Nanobody substitutions at the surface of a PepSY domain

The target is a PepSY domain-containing protein from Candidatus Lokiarchaeota, possibly a single domain of it, and the binder is a 125-residue nanobody. All structures and outcomes here come from computational prediction, not measurement, and real binding may differ.

Target: MNESLNSLFSRWNELNAQIAQDLGSFDFESIKKIRKEQKQIENSIYDEVLLKAPQDIKQILPEECGEMEMGYEMSKNKFYFVMEAPDQDEEGPMILDAITIDSSGNVELIKDFEPPE

Starting design: DVQLVESGGGSVQAGGSLRLSCAASGKTFRINAAGWFRQAPGKEREGVAAGKAVFGSTYYADSVKGRFTVSLDNAENTVYLQMNSLKPEDTALYYCAALSKLSSIILSESDFDYWGQGTQVTVSS

Backbone model:
């Protein structure tokens, strides 16, 4: 909360790159340390989502982001929290929803989210 | 009721290529993250490659970077491992592993809930 969203996105992405490098050498102790910091950043970004989301979006958000998959799209400067859409069939492709936040703090819900390539 | 089935293993000479496939069966199973692991005789099982479905992130062991490519076909719910420039050191039993939950983390073997029975890859010099 005390850091800009740009700084949090940038640091999250740096840590993500470090994890990818450490996986190459199976340095799981280093990965655990990096993930601890990365989780704090994810929680800080999610706190901003909860603070700034429109009320209709806020009402449907979980209190914590821990079961979501996260991503950062540098070209759009958007951070993504992806979750399973509610009430979907057991059969067929998984239907996803995404909560996004940009560096200005604009929060959006994307139903039937199709991941970027 | 959920089965991961590896295929595409076999014998090849050094410098050759193989493509491993891992298909998930069962209508309630969705692959959100997958990994390939291998175990040579007398050695611990090690991670080879992993990928996440949503953002397409991929991860590789240093020993295979530039030679192996993991990919996921979401329509077929199938994971592939393209193995090029194979070396005798790549000889191992290769396992597919998968996670159906969304996750921000690809970590160790303990993070994957489902495992295949393995397919043998043998690289002769």
């Amino acid at each position: 909360m005390n850091e800009s969203l740009n700084s949090l996105f940038s640091r999250w992405n740096e840590l993500n790159a470090q994890i990818a490098q450490d996986l190459g050498s199976f340095d799981f102790e280093s990965i655990k340390k990096i993930r601890k910091e990365q989780k704090q950043i994810e929680n800080s970004i999610y706190d901003e989502v909860l603070l700034k989301a429109p009320q209709d979006i806020k009402q449907i958000l979980p209190e914590e982001c821990g079961e979501m998959e996260m991503g950062y799209e540098m070209s759009k400067n958007k951070f993504y929290f992806v979750m399973e859409a509610p009430d979907q069939d057991e059969e067929g492709p998984m239907i996803l929803d995404a909560i996004t936040i940009d560096s200005s703090g604009n929060v959006e819900l994307i139903k039937d989210f199709e991941p970027p390539e | 009721d959920v089965q991961l089935v590896e295929s595409g293993g076999g014998s090849v000479q050094a410098g050759g290529s193989l493509r491993l496939s891992c298909a998930a069966s069962g209508k309630t199973f969705r692959i959100n993250a997958a990994g390939w692991f291998r175990q040579a005789p007398g050695k611990e099982r090690e991670g080879v490659a992993a990928g996440k479905a949503v953002f397409g992130s991929t991860y590789y062991a240093d020993s295979v970077k530039g030679r192996f490519t993991v990919s996921l076909d979401n329509a077929e719910n199938t994971v592939y491992l393209q193995m090029n420039s194979l070396k005798p050191e790549d000889t191992a039993l290769y396992y597919c592993a998968a996670l159906s939950k969304l996750s921000s983390i690809i970590l160790s073997e303990s993070d994957f809930d489902y495992w295949g029975q393995g397919t043998q890859v043998t690289v002769s010099s």

Residues are numbered sequentially along each chain, without an antibody numbering scheme. In the starting design, V54 and F55 of CDR2 and L102 of CDR3 lie against the target's strands, around V82. Binder Y59 and I105 to S108 meet a helical region, framework A61 and D62 touch target F26 and G24, and CDR1 reaches the loop carrying target E90 and M94. Each variant is compared with the template, the best design up to that point.

1. Together, K52V in CDR2 and S100A and S103D in CDR3 are expected to hurt greatly. The variant has no reliable placement on the target, so its contacts are unknown. It removes a lysine that lay against target E69 and adds an acid near that same glutamate. Unfavorable charge is a plausible cause, though no one substitution can be blamed.

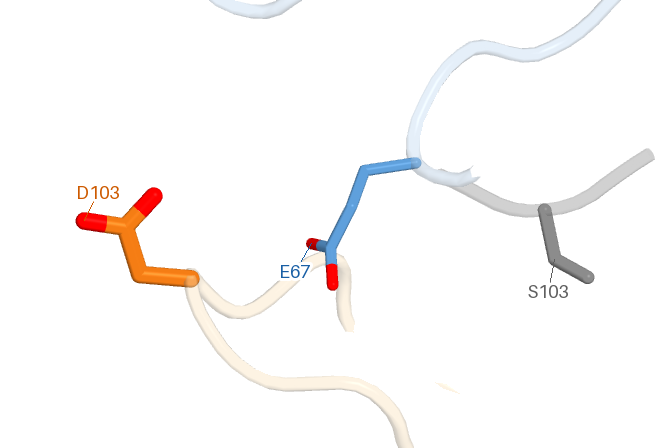
S103D near target E67, with the variant overlaid on the template's pose; old side chains are gray, new ones orange and target residues blue. Each close-up shows one of several predicted models, with close polar atoms joined by dashes; some don't hold up in repeat predictions, and the text doesn't count them.

2. R30W, in CDR1, is expected to help. The arginine rested on target M94, whereas the tryptophan covers both M94 and L96, and its broad ring probably suits these nonpolar side chains better. Binder N32 also gains a hydrogen bond to target E69, although some packing is lost, including that of binder T28 on target E90. This variant becomes the template.

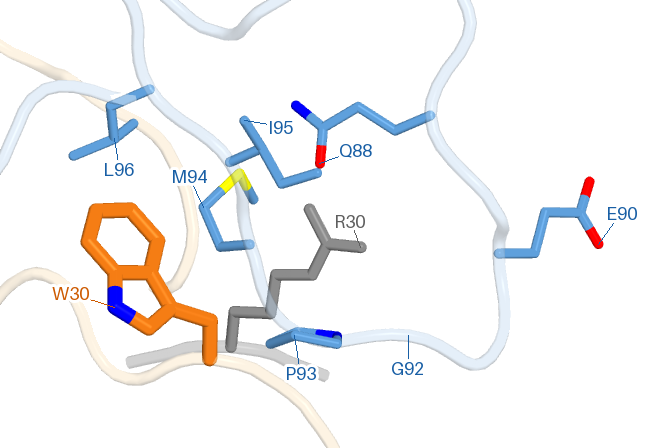
R30W beside target E90, P93, M94 and L96.

3. With L102I, S103G and S104G in CDR3, the modelled interaction is essentially unchanged. Isoleucine keeps target M83 and E84, exchanging L96 for E69 and V82. The hydrogen bond from S104 to the target's M68 backbone disappears, while the backbone of G103 forms one to target E69. These exchanges may simply cancel, and the template is kept.

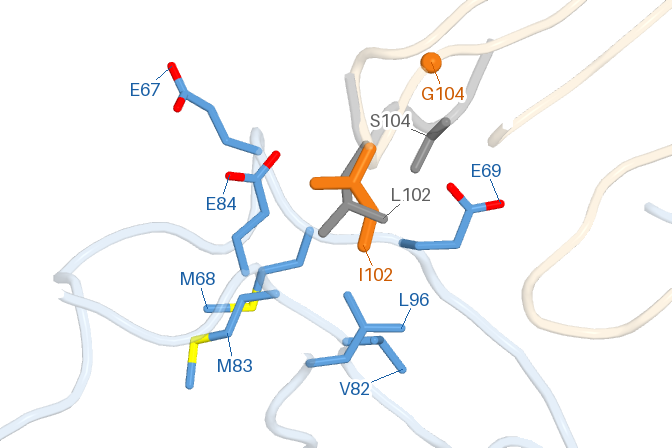
L102I and S104G among target M68, E69, V82, M83 and E84.

4. The variant carrying Y59L, S103D and S104I is expected to be a much weaker binder. No dependable pose emerges. In the template, Y59 lies on the target helix at A20 and L23, S103 grazes target E67 and E69, and S104 bonds to the target backbone. A smaller side chain, an added acid and a lost hydroxyl could each contribute.

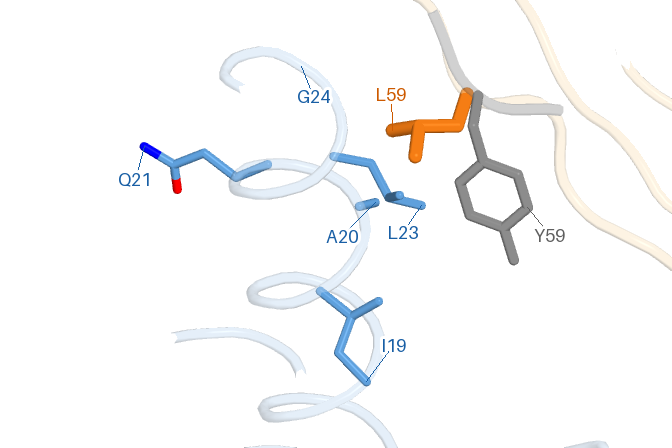
Y59L near target A20 and L23, with the variant overlaid on the template's pose.

5. I106V and S108A, both in CDR3, are expected to make little difference. Position 106 loses a marginal contact with target L23, while A108 settles against target F28, which the serine only brushed. A methyl group is a reasonable partner for an aromatic ring, but the pair brings no net gain and is not retained.

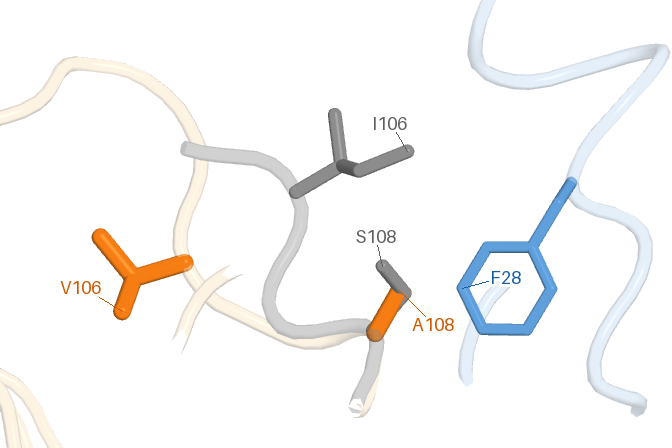
I106V and S108A with target F28, the old binder overlaid on the new pose.

6. When K52D is combined with L107F, the modelled interaction gets far weaker. The binder cannot be placed with confidence. Aspartate puts a negative charge where lysine approached target E69, and phenylalanine adds bulk where leucine lightly touched target L23 and F28. Repulsion and crowding are both possible, and this variant cannot separate them.

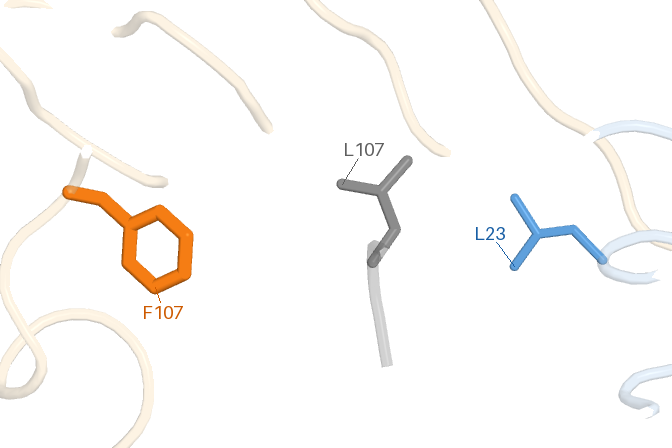
L107F near target L23, with the variant overlaid on the template's pose.

7. N32E in CDR1, with S103E and S104G in CDR3, is expected to hurt. Binder N32 had a hydrogen bond to target E69, and E32 instead brings a like charge close to it. E103 adds another acid nearby, and G104 gives up the bond to the target's M68 backbone. Since S104G was tolerated in variant 3, the new acids are the likelier cause.

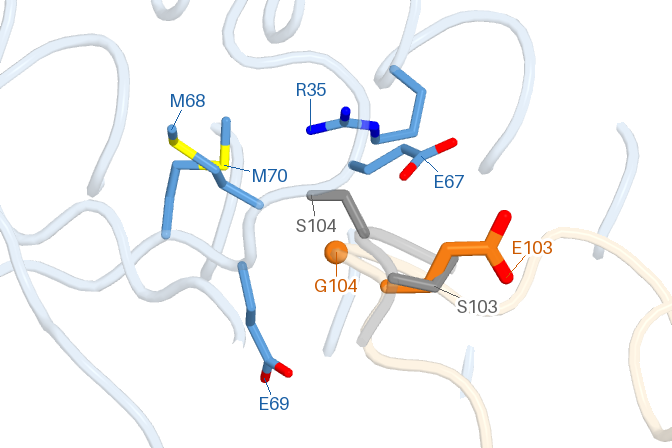
S104G and S103E near target R35, E67, M68 and E69.

8. L102S alone is expected to give a much weaker binder. Leucine packed against target M83, E84 and L96, and with serine there is no convincing pose. Position 102 evidently matters to the prediction. Serine may be too short to make useful contact with this part of the target.

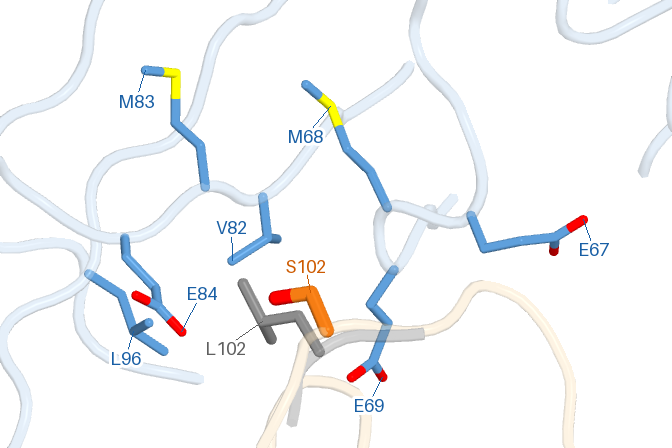
L102S with target V82, M83, E84 and L96.

9. The modelled interaction gets stronger with I105L and S108L in CDR3. L108 packs against target F28, which serine scarcely reached, while position 105 has no consistent contact before or after. Binder D62, L102 and I106 also gain packing on target S25, V82 and I19, respectively. Leucine on an aromatic ring is an attractive explanation, but the substitutions are not tested separately. Both enter the template.

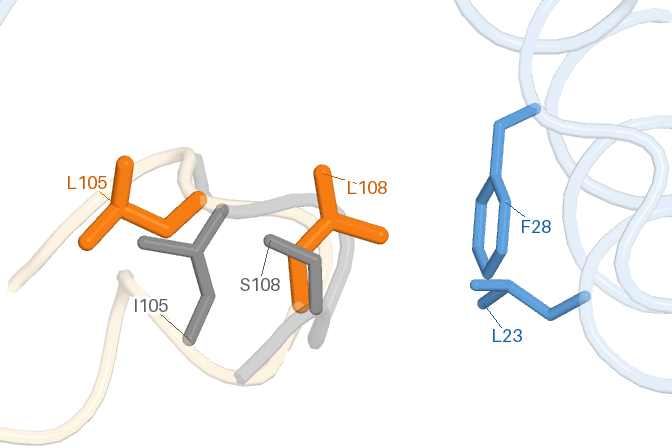
S108L and I105L with target L23 and F28.

10. L102N with I106V is expected to leave binding about where it was. Leucine's broad packing, which includes target V82, M83 and L96, gives way to hydrogen bonds with the target's V82 backbone and E84. V106 keeps target I19 but loses I31. Position 102 can therefore be polar, perhaps because asparagine reaches partners that serine could not. The template stands.

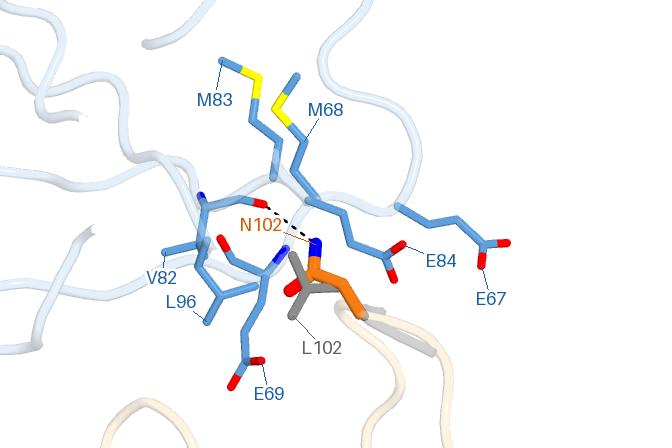
L102N among target V82, M83, E84 and L96.

11. V54A, in CDR2, is expected to hurt. Valine touched target E69, V82 and P115, and alanine keeps only V82. Binder N32 also loses its bond to target E69 and binder F55 its contact with target M70, and new contacts at binder K52 and S104 do not compensate. The branched side chain probably fills space against the strands and steadies its neighbors.

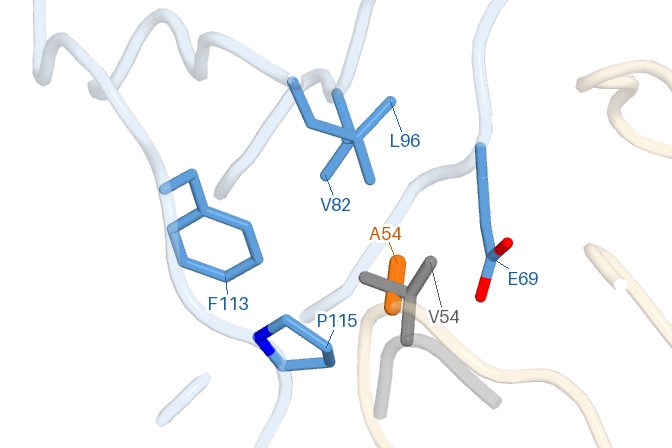
V54A with target E69, V82 and P115.

12. Combining K52Y, F55L and S103E is expected to weaken binding severely. The prediction finds no trustworthy arrangement. The ring of F55 spanned target M70, G71, Y80, V82 and F113, a surface that leucine may cover poorly. However, the variant also removes a positive charge and adds a negative one near target E69, so the ring's share is uncertain.

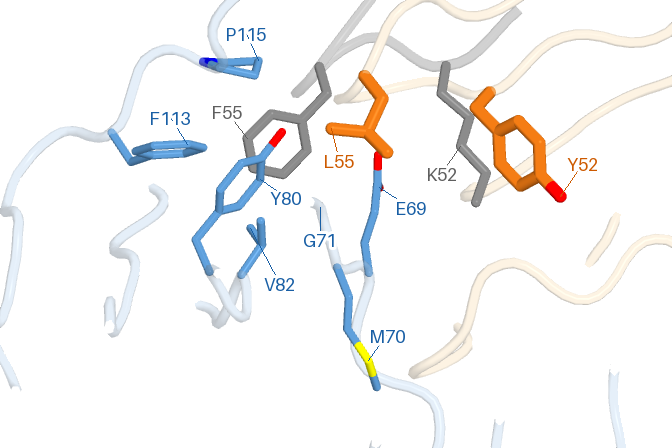
F55L and K52Y with target E69, M70, Y80, V82 and F113.

13. F29S, in CDR1, is expected to be neutral. Neither side chain makes lasting contact with the target, which fits the lack of effect. Binder F55 picks up target P116, without evident benefit, and the template is unchanged.

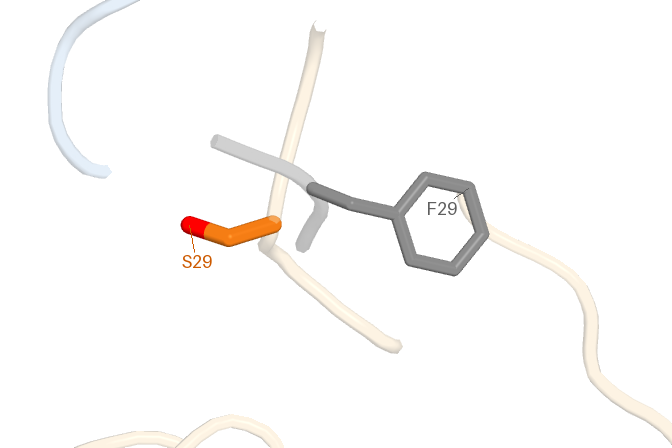
F29S, with no target residue close enough to be drawn.

14. The variant with F29S, L102N and D111E is expected to be a stronger binder. The pose shifts, and S29 now touches target M94. N102 trades leucine's packing for hydrogen bonds to the backbone of target E67 and M68, while CDR3 position 111 remains out of steady contact. Binder K52 forms a salt bridge with target E69, and binder F55 gains target E69 and P115, though contacts with target I19 and S25 are lost. Neither F29S nor L102N helped in earlier variants, so the gain may depend on the combination and its new pose. All three are carried forward.

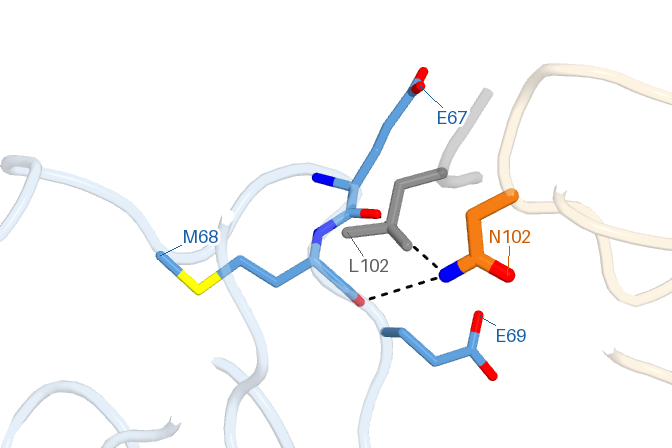
L102N with target E67, M68 and E69, the old binder overlaid on the new pose.

15. With N102L and I106M, the modelled interaction gets weaker. The pose shifts again, with L102 back on target V82, M83, E84 and L96, and M106 reaching target I19, I31 and R35. In exchange, the backbone bonds of N102 and the salt bridge from binder K52 to target E69 disappear. The added packing seems not to repay these polar losses, although either substitution could be responsible.

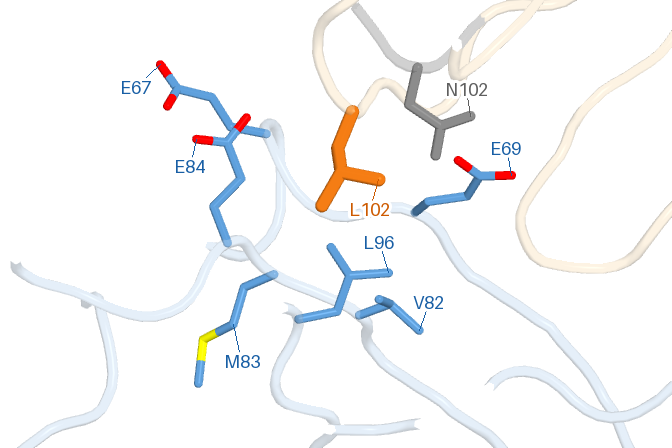
N102L with target E67, E69, V82 and L96, the old binder overlaid on the new pose.

The best design is variant 14, which carries F29S, R30W, L102N, I105L, S108L and D111E. Its interface is predicted with confidence, and it is expected to be a much stronger binder than the starting design.

Final design: DVQLVESGGGSVQAGGSLRLSCAASGKTSWINAAGWFRQAPGKEREGVAAGKAVFGSTYYADSVKGRFTVSLDNAENTVYLQMNSLKPEDTALYYCAALSKNSSLILLESEFDYWGQGTQVTVSS

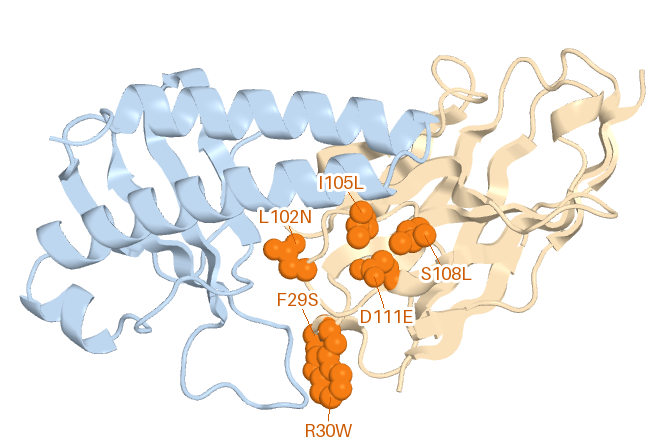
The final complex, with the target pale blue, the binder pale orange and side chains that differ from the start as orange spheres.

The predictions favor a binder that covers the target's nonpolar surfaces while complementing its acidic E69. On the strands around target V82, they favor valine over alanine at binder position 54, beside the broadly packed ring of F55. Near target M94, they prefer tryptophan to arginine at position 30. In the final pose, binder L105, L107 and L108 gather around target F28, Y59 lies on target A20 and L23, and the framework holds target G24 and F26.

Target E69 is partnered by a salt bridge from binder K52 and a hydrogen bond from binder N32. Position 102 accommodates a side chain that either packs, like leucine or isoleucine, or bonds to the target backbone, like the asparagine of the best design. The predictions disfavor serine there. Every variant that replaces K52 or puts an acid at position 32 or 103 also fares worse, so these changes are best avoided, although none is tested alone.